Target, tRNA-specific adenosine deaminase from Clostridia: MKEKRPSWHEIFMEHALVASKRSTCLKHKTGAVLVLNNHIIATGYNGAPSKLKHCAATGCMQERDDVRPEERPGLCRAVHAEMNCLIQAAKHGHSVNGGYLYVNHPPCPMCAKLMVNAGISRVYYSGGDLDKTTADILQEADVSLIKL

Starting design, a 69-residue minibinder: GPTFAELKAEGEALLEELAAEGVDEEELAMLRLFFRKVVSDKDDGSDPAPRGAGTVVRILRRFLEQARQ

The site had a hydrophobic helical patch (Met83, Leu86, Ile87, Ala90, Met110, Leu114), bordered by Lys113 and Asn117 on one side and by Lys91, His92 and Gly93 on the other. The binder's second and third helices lay against it. Below, Pro49, Ser50 and all residues numbered above 69 are the target's; the rest are the binder's. All structures and binding outcomes here were predicted by computation, and none was measured.

The first mutant combined Asp41Asn, Arg62Lys and Phe63Val. Asp41 had formed a salt bridge with Lys91, Arg62 had hydrogen-bonded to the Asn117 backbone, and Phe63 had rested on Lys113, Leu114 and Asn117. The set was predicted to diminish binding. The bridge and hydrogen bond disappeared, and the smaller valine reached only Asn117; any of these losses could have contributed.

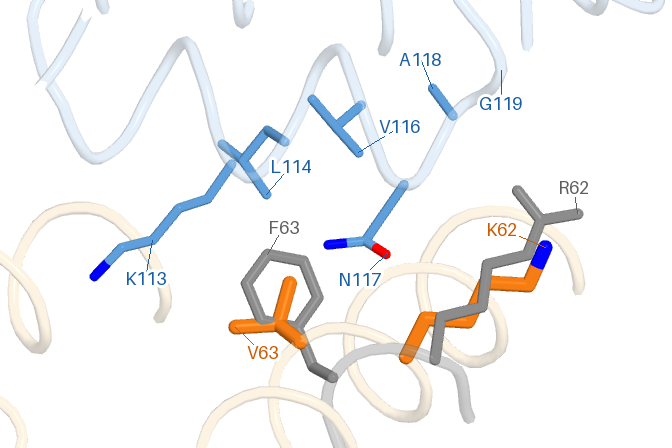
Phe63Val and Arg62Lys near Lys113, Leu114 and Asn117, with old side chains gray, new ones orange and target residues blue. Dashes in these pictures mark polar contacts in a single prediction; a bond that most other predictions lack is treated as absent in the text.

Gly52Ala and Arg58Met changed the third helix, where Gly52 had grazed Ala90 and Gly93 and Arg58 had no lasting contact. This mutant ranked higher and became the running best. Ala52 settled against Lys91 and Met58 brushed Asn117 and Ala118, although the Asp41 salt bridge was lost. Alanine may have steadied the helix while adding a little packing, but its effect was not separated from that of methionine.

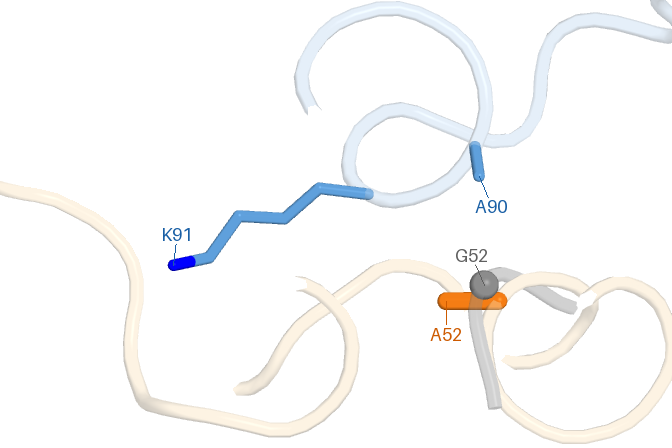
Gly52Ala beside Ala90 and Lys91.

Ala52Glu, Arg62Thr and Phe63Tyr altered the residue against Lys91, the hydrogen-bond donor to the Asn117 backbone and the ring on Leu114. Together they were computed to be strongly unfavorable. The binder could not be placed reliably, so no new contacts could be read. Glutamate may have crowded a close approach, and threonine was probably too short to replace arginine.

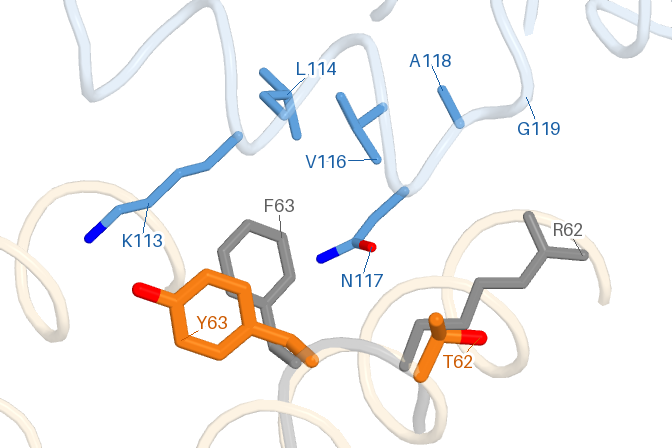
Phe63Tyr and Arg62Thr overlaid on the earlier pose, near Lys113, Leu114 and Asn117.

Glu27Gln, Val38Arg and Phe63Gln came next. Glu27 had paired with Lys113, Val38 had lain on Ile87 and Ala90, and Phe63 had covered Leu114. The mutant was far inferior by the score, and its position on the target was uncertain. Removing a complementary charge while making two nonpolar contacts polar plausibly explained this.

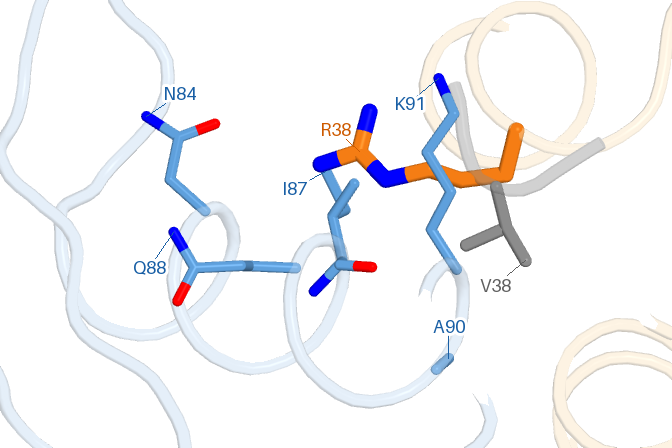
Val38Arg overlaid on the earlier pose, near Ile87, Ala90 and Lys91.

Pro48Gln replaced a proline in the third helix that had only skimmed Lys91. It was predicted to boost binding and was carried forward. Gln48 lay against His92 and hydrogen-bonded to its backbone. The likely advantage was a longer side chain with an amide, able to engage exposed backbone as proline could not.

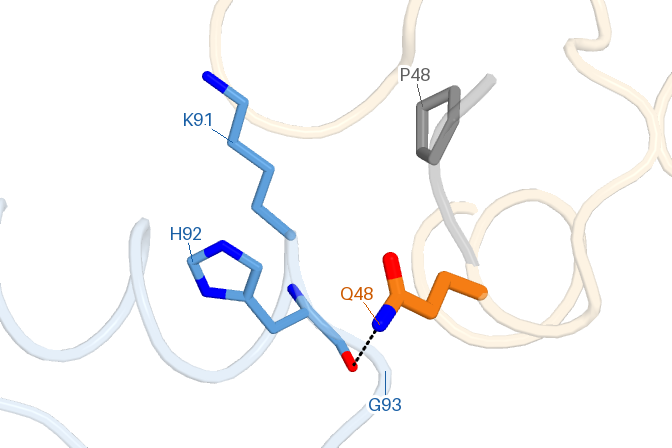
Pro48Gln near Lys91, His92 and Gly93, with the old binder overlaid on the new pose.

Asp24Glu lengthened a loop residue that had no persistent contact with the target. The mutation was predicted to be neutral and was not kept. Glu24 also stayed clear of the target, as might be expected for a conservative change outside the interface.

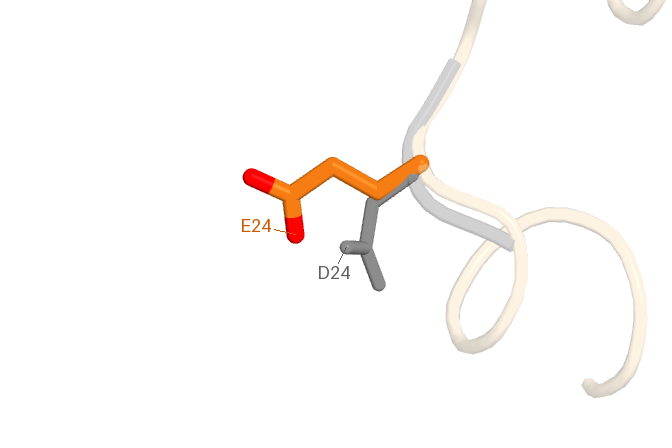
Asp24Glu, with no target residue near enough to be drawn.

Met30Asp was paired with Gln48His. Met30 had nestled among Met83, Met110 and Leu114, while Gln48 had bonded to the His92 backbone. The pair ranked lower than the running best. His48 preserved that bond and added contact with Gly93, whereas Asp30 lost Leu114 and put a charge against the target's methionines. The cost of burying a carboxylate made aspartate the likelier cause.

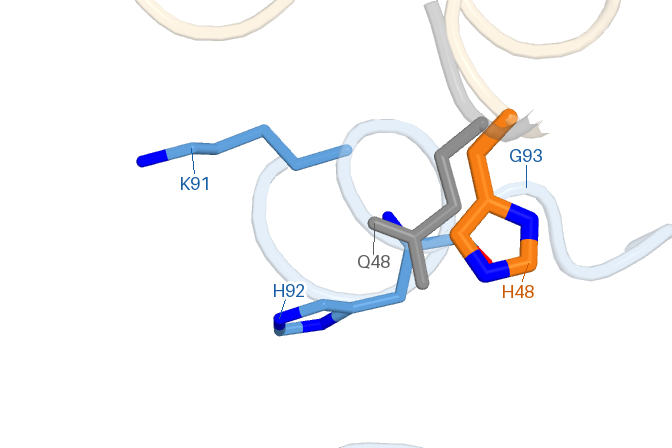
Gln48His beside Lys91, His92 and Gly93.

In Glu26Ile with Phe63Asn, the glutamate had leaned on Met110 and the phenylalanine on Lys113, Leu114 and Asn117. These mutations were predicted to be highly deleterious. Ile26 still touched Met110, but Asn63 traded all the ring's packing for a hydrogen bond to Asn117. That bond probably could not make up for uncovering Leu114, though Ile26 may have shared the blame.

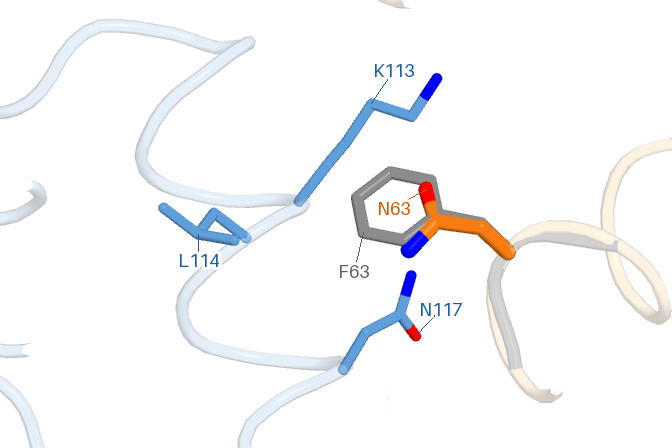
Phe63Asn facing Lys113, Leu114 and Asn117.

Another mutant carried Glu27Tyr, Lys37Ser and Ala52Glu. Glu27 had supplied the salt bridge to Lys113, Lys37 had crossed Ile87 and hydrogen-bonded to Ser50, and Ala52 had abutted Lys91. Predicted binding diminished sharply, and no dependable complex emerged. Tyrosine lacked the charge and serine the reach of the old residues. Glu52 had now appeared in two much poorer mutants, suggesting that a nearby lysine was not enough to make an acid fit.

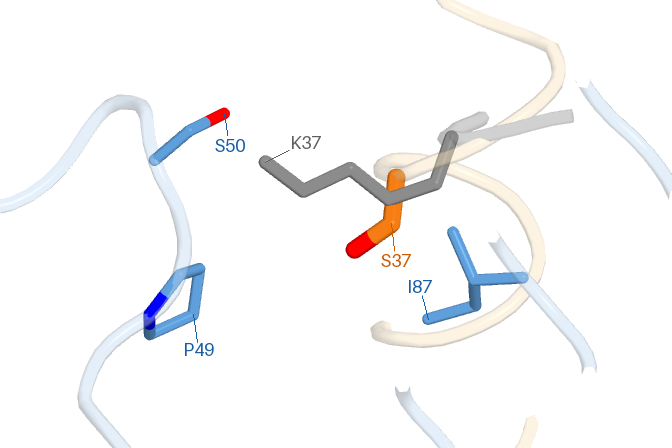
Lys37Ser near the target's Pro49, Ser50 and Ile87.

Asp41Gly and Lys42Gln changed loop residues that had no regular target contact in the running best, and Phe63Tyr changed the ring on Lys113, Leu114 and Asn117. The combination was computed to be favorable and became the running best. Tyr63 retained the packing and added a hydrogen bond to the Leu114 backbone. Gly41 made no steady contact, but Gln42 and Gln48 bonded to the Lys91 backbone, and Lys37 exchanged its Ser50 bond for one from its own backbone to Lys91. Glycine may have let the loop adjust, although no mutation could be credited alone. The result also suggested that tyrosine's earlier poor showing came from its companions, Glu52 and Thr62.

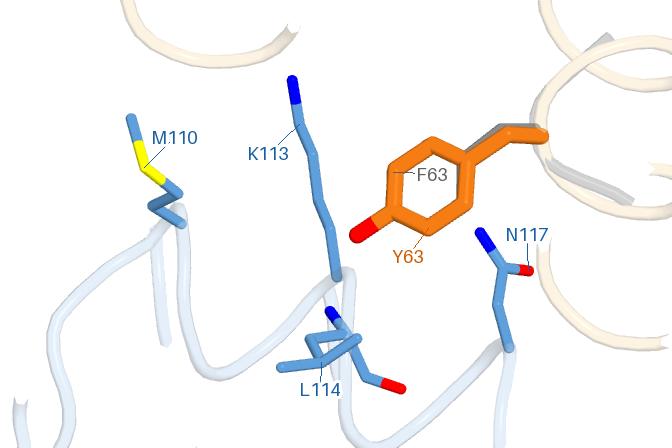
Phe63Tyr among Met110, Lys113, Leu114 and Asn117.

Gln42Trp and Tyr63Asp replaced the side chains bonded to the backbones of Lys91 and Leu114, respectively. The mutant ranked far lower, with no trustworthy binding mode. Tryptophan may have been too bulky for the loop, and aspartate would have presented a charge where a ring had covered nonpolar surface.

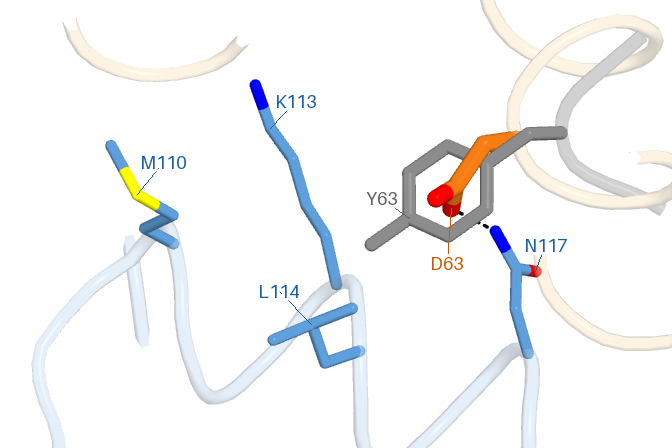
Tyr63Asp near Met110, Lys113, Leu114 and Asn117.

Met30Ile, Gln48Arg and Thr55Ile were made together. Met30 had touched Met83 and Met110, Gln48 had bonded to Lys91 and lain along it and His92, and Thr55 had sat on Ala90. By the score, this mutant was greatly inferior. Ile30 kept both methionine contacts and Ile55 extended to Gly93 and His94, but Arg48 retained only His92. Tyr63 also lost its hydrogen bond, and Arg51 left Gly93. Larger side chains may have nudged the third helix out of place, and Arg48 brought positive charge near Lys91.

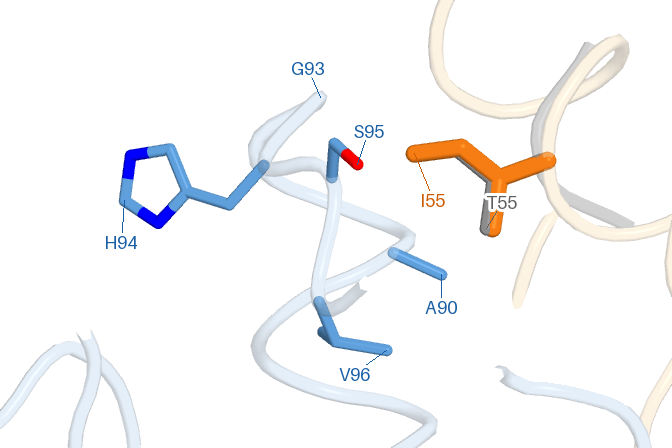
Thr55Ile beside Ala90, Gly93 and His94.

Leu33Met and Phe34Tyr fell in the middle of the hydrophobic patch, where Leu33 had met Met83 and Phe34 had spanned Met83, Leu86, Ile87 and Leu114. The pair was computed to be very unfavorable. Met33 additionally reached Val79, while Tyr34 kept only Leu86 and Ile87. Its hydroxyl may have fitted poorly among nonpolar side chains, though an effect of Met33 could not be excluded.

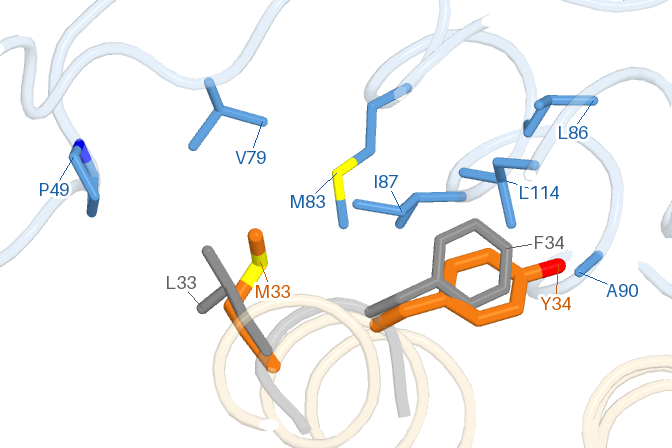
Phe34Tyr and Leu33Met near Val79, Met83, Leu86, Ile87 and Leu114.

Ala52Trp, Thr55Tyr and Gln66Leu replaced the small residues against Lys91 and Ala90 and the amide hydrogen-bonded to Asn117. They were predicted to diminish binding severely, and the placement of the binder became doubtful. There was probably too little room for the rings, and leucine could not supply the hydrogen bond.

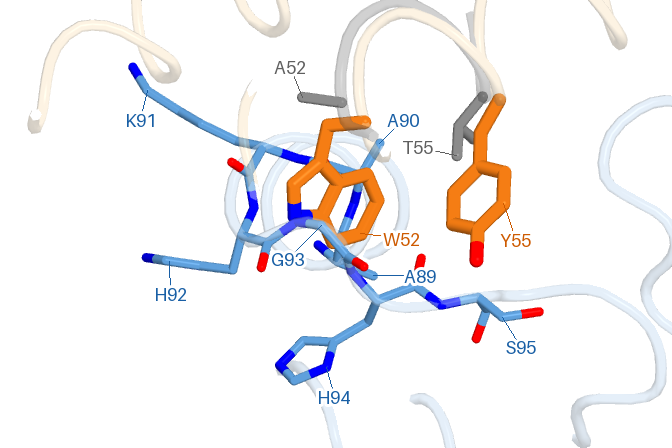
Thr55Tyr and Ala52Trp overlaid on the earlier pose, near Ala90, Lys91 and Gly93.

Gln42Glu, Ile59Ala and Tyr63Trp involved the bond to the Lys91 backbone, the packing on Asn117 and Ala118, and the ring bonded to Leu114. The mutant ranked much lower and yielded no credible arrangement with the target. Glutamate cannot ordinarily donate a hydrogen bond, alanine may have left a gap, and tryptophan may have overfilled the tyrosine's space.

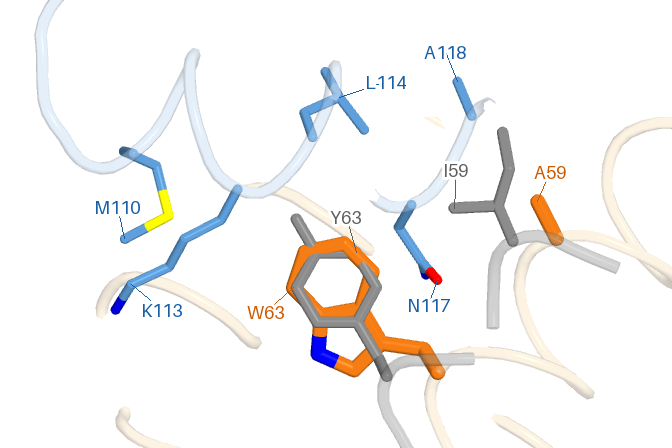
Tyr63Trp and Ile59Ala near Lys113, Leu114, Asn117 and Ala118.

Phe34Leu shrank the side chain that had spanned Met83, Leu86, Ile87 and Leu114. It was predicted to be neutral, and the running best kept phenylalanine. Leu34 only grazed Met83, Ile87 and Leu114. Lys37 regained Ser50, but both it and Gln48 lost their bonds to Lys91. The contacts did not explain the tolerance; nonpolar character may have mattered more here than a ring.

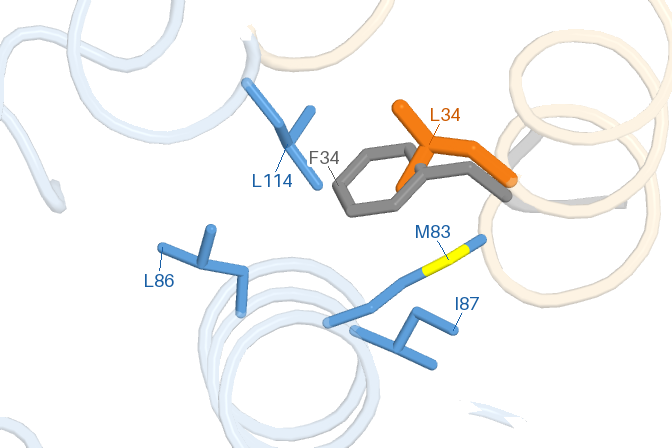
Phe34Leu facing Met83, Leu86, Ile87 and Leu114.

The best design overall carried Asp41Gly, Lys42Gln, Pro48Gln, Gly52Ala, Arg58Met and Phe63Tyr. It ranked far higher than the starting design, and its interface was predicted with confidence.

Final design: GPTFAELKAEGEALLEELAAEGVDEEELAMLRLFFRKVVSGQDDGSDQAPRAAGTVVMILRRYLEQARQ

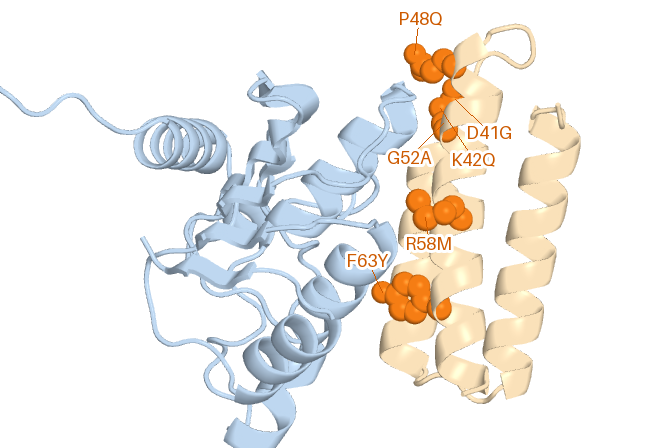
The final complex, with the target pale blue, the binder pale orange and side chains that differ from the start as orange spheres.

The predictions favored nonpolar side chains at binder positions 30, 33, 34 and 38 over the target's Met83, Ile87 and their neighbors, with phenylalanine or leucine at 34. They also favored phenylalanine or tyrosine at 63 against Lys113, Leu114 and Asn117. Around this core, the best design kept Glu27 opposite Lys113, Lys37 across Ile87, and Ile59, Arg62 and Gln66 around Asn117. At the other edge, the preferred features were glutamines at 42 and 48 that could bond to target backbone around Lys91, and small residues at 52 and 55. Pro48Gln was the only gain isolated by a single mutation, and the Asp41 salt bridge appeared dispensable.

Most of the cautions rested on combined mutations and were therefore less certain. The predictions argued against charge at 30 or 38, tyrosine at 34, arginine at 48, glutamate at 52, bulk at 52 or 55, and tryptophan or a small or nonaromatic polar residue at 63.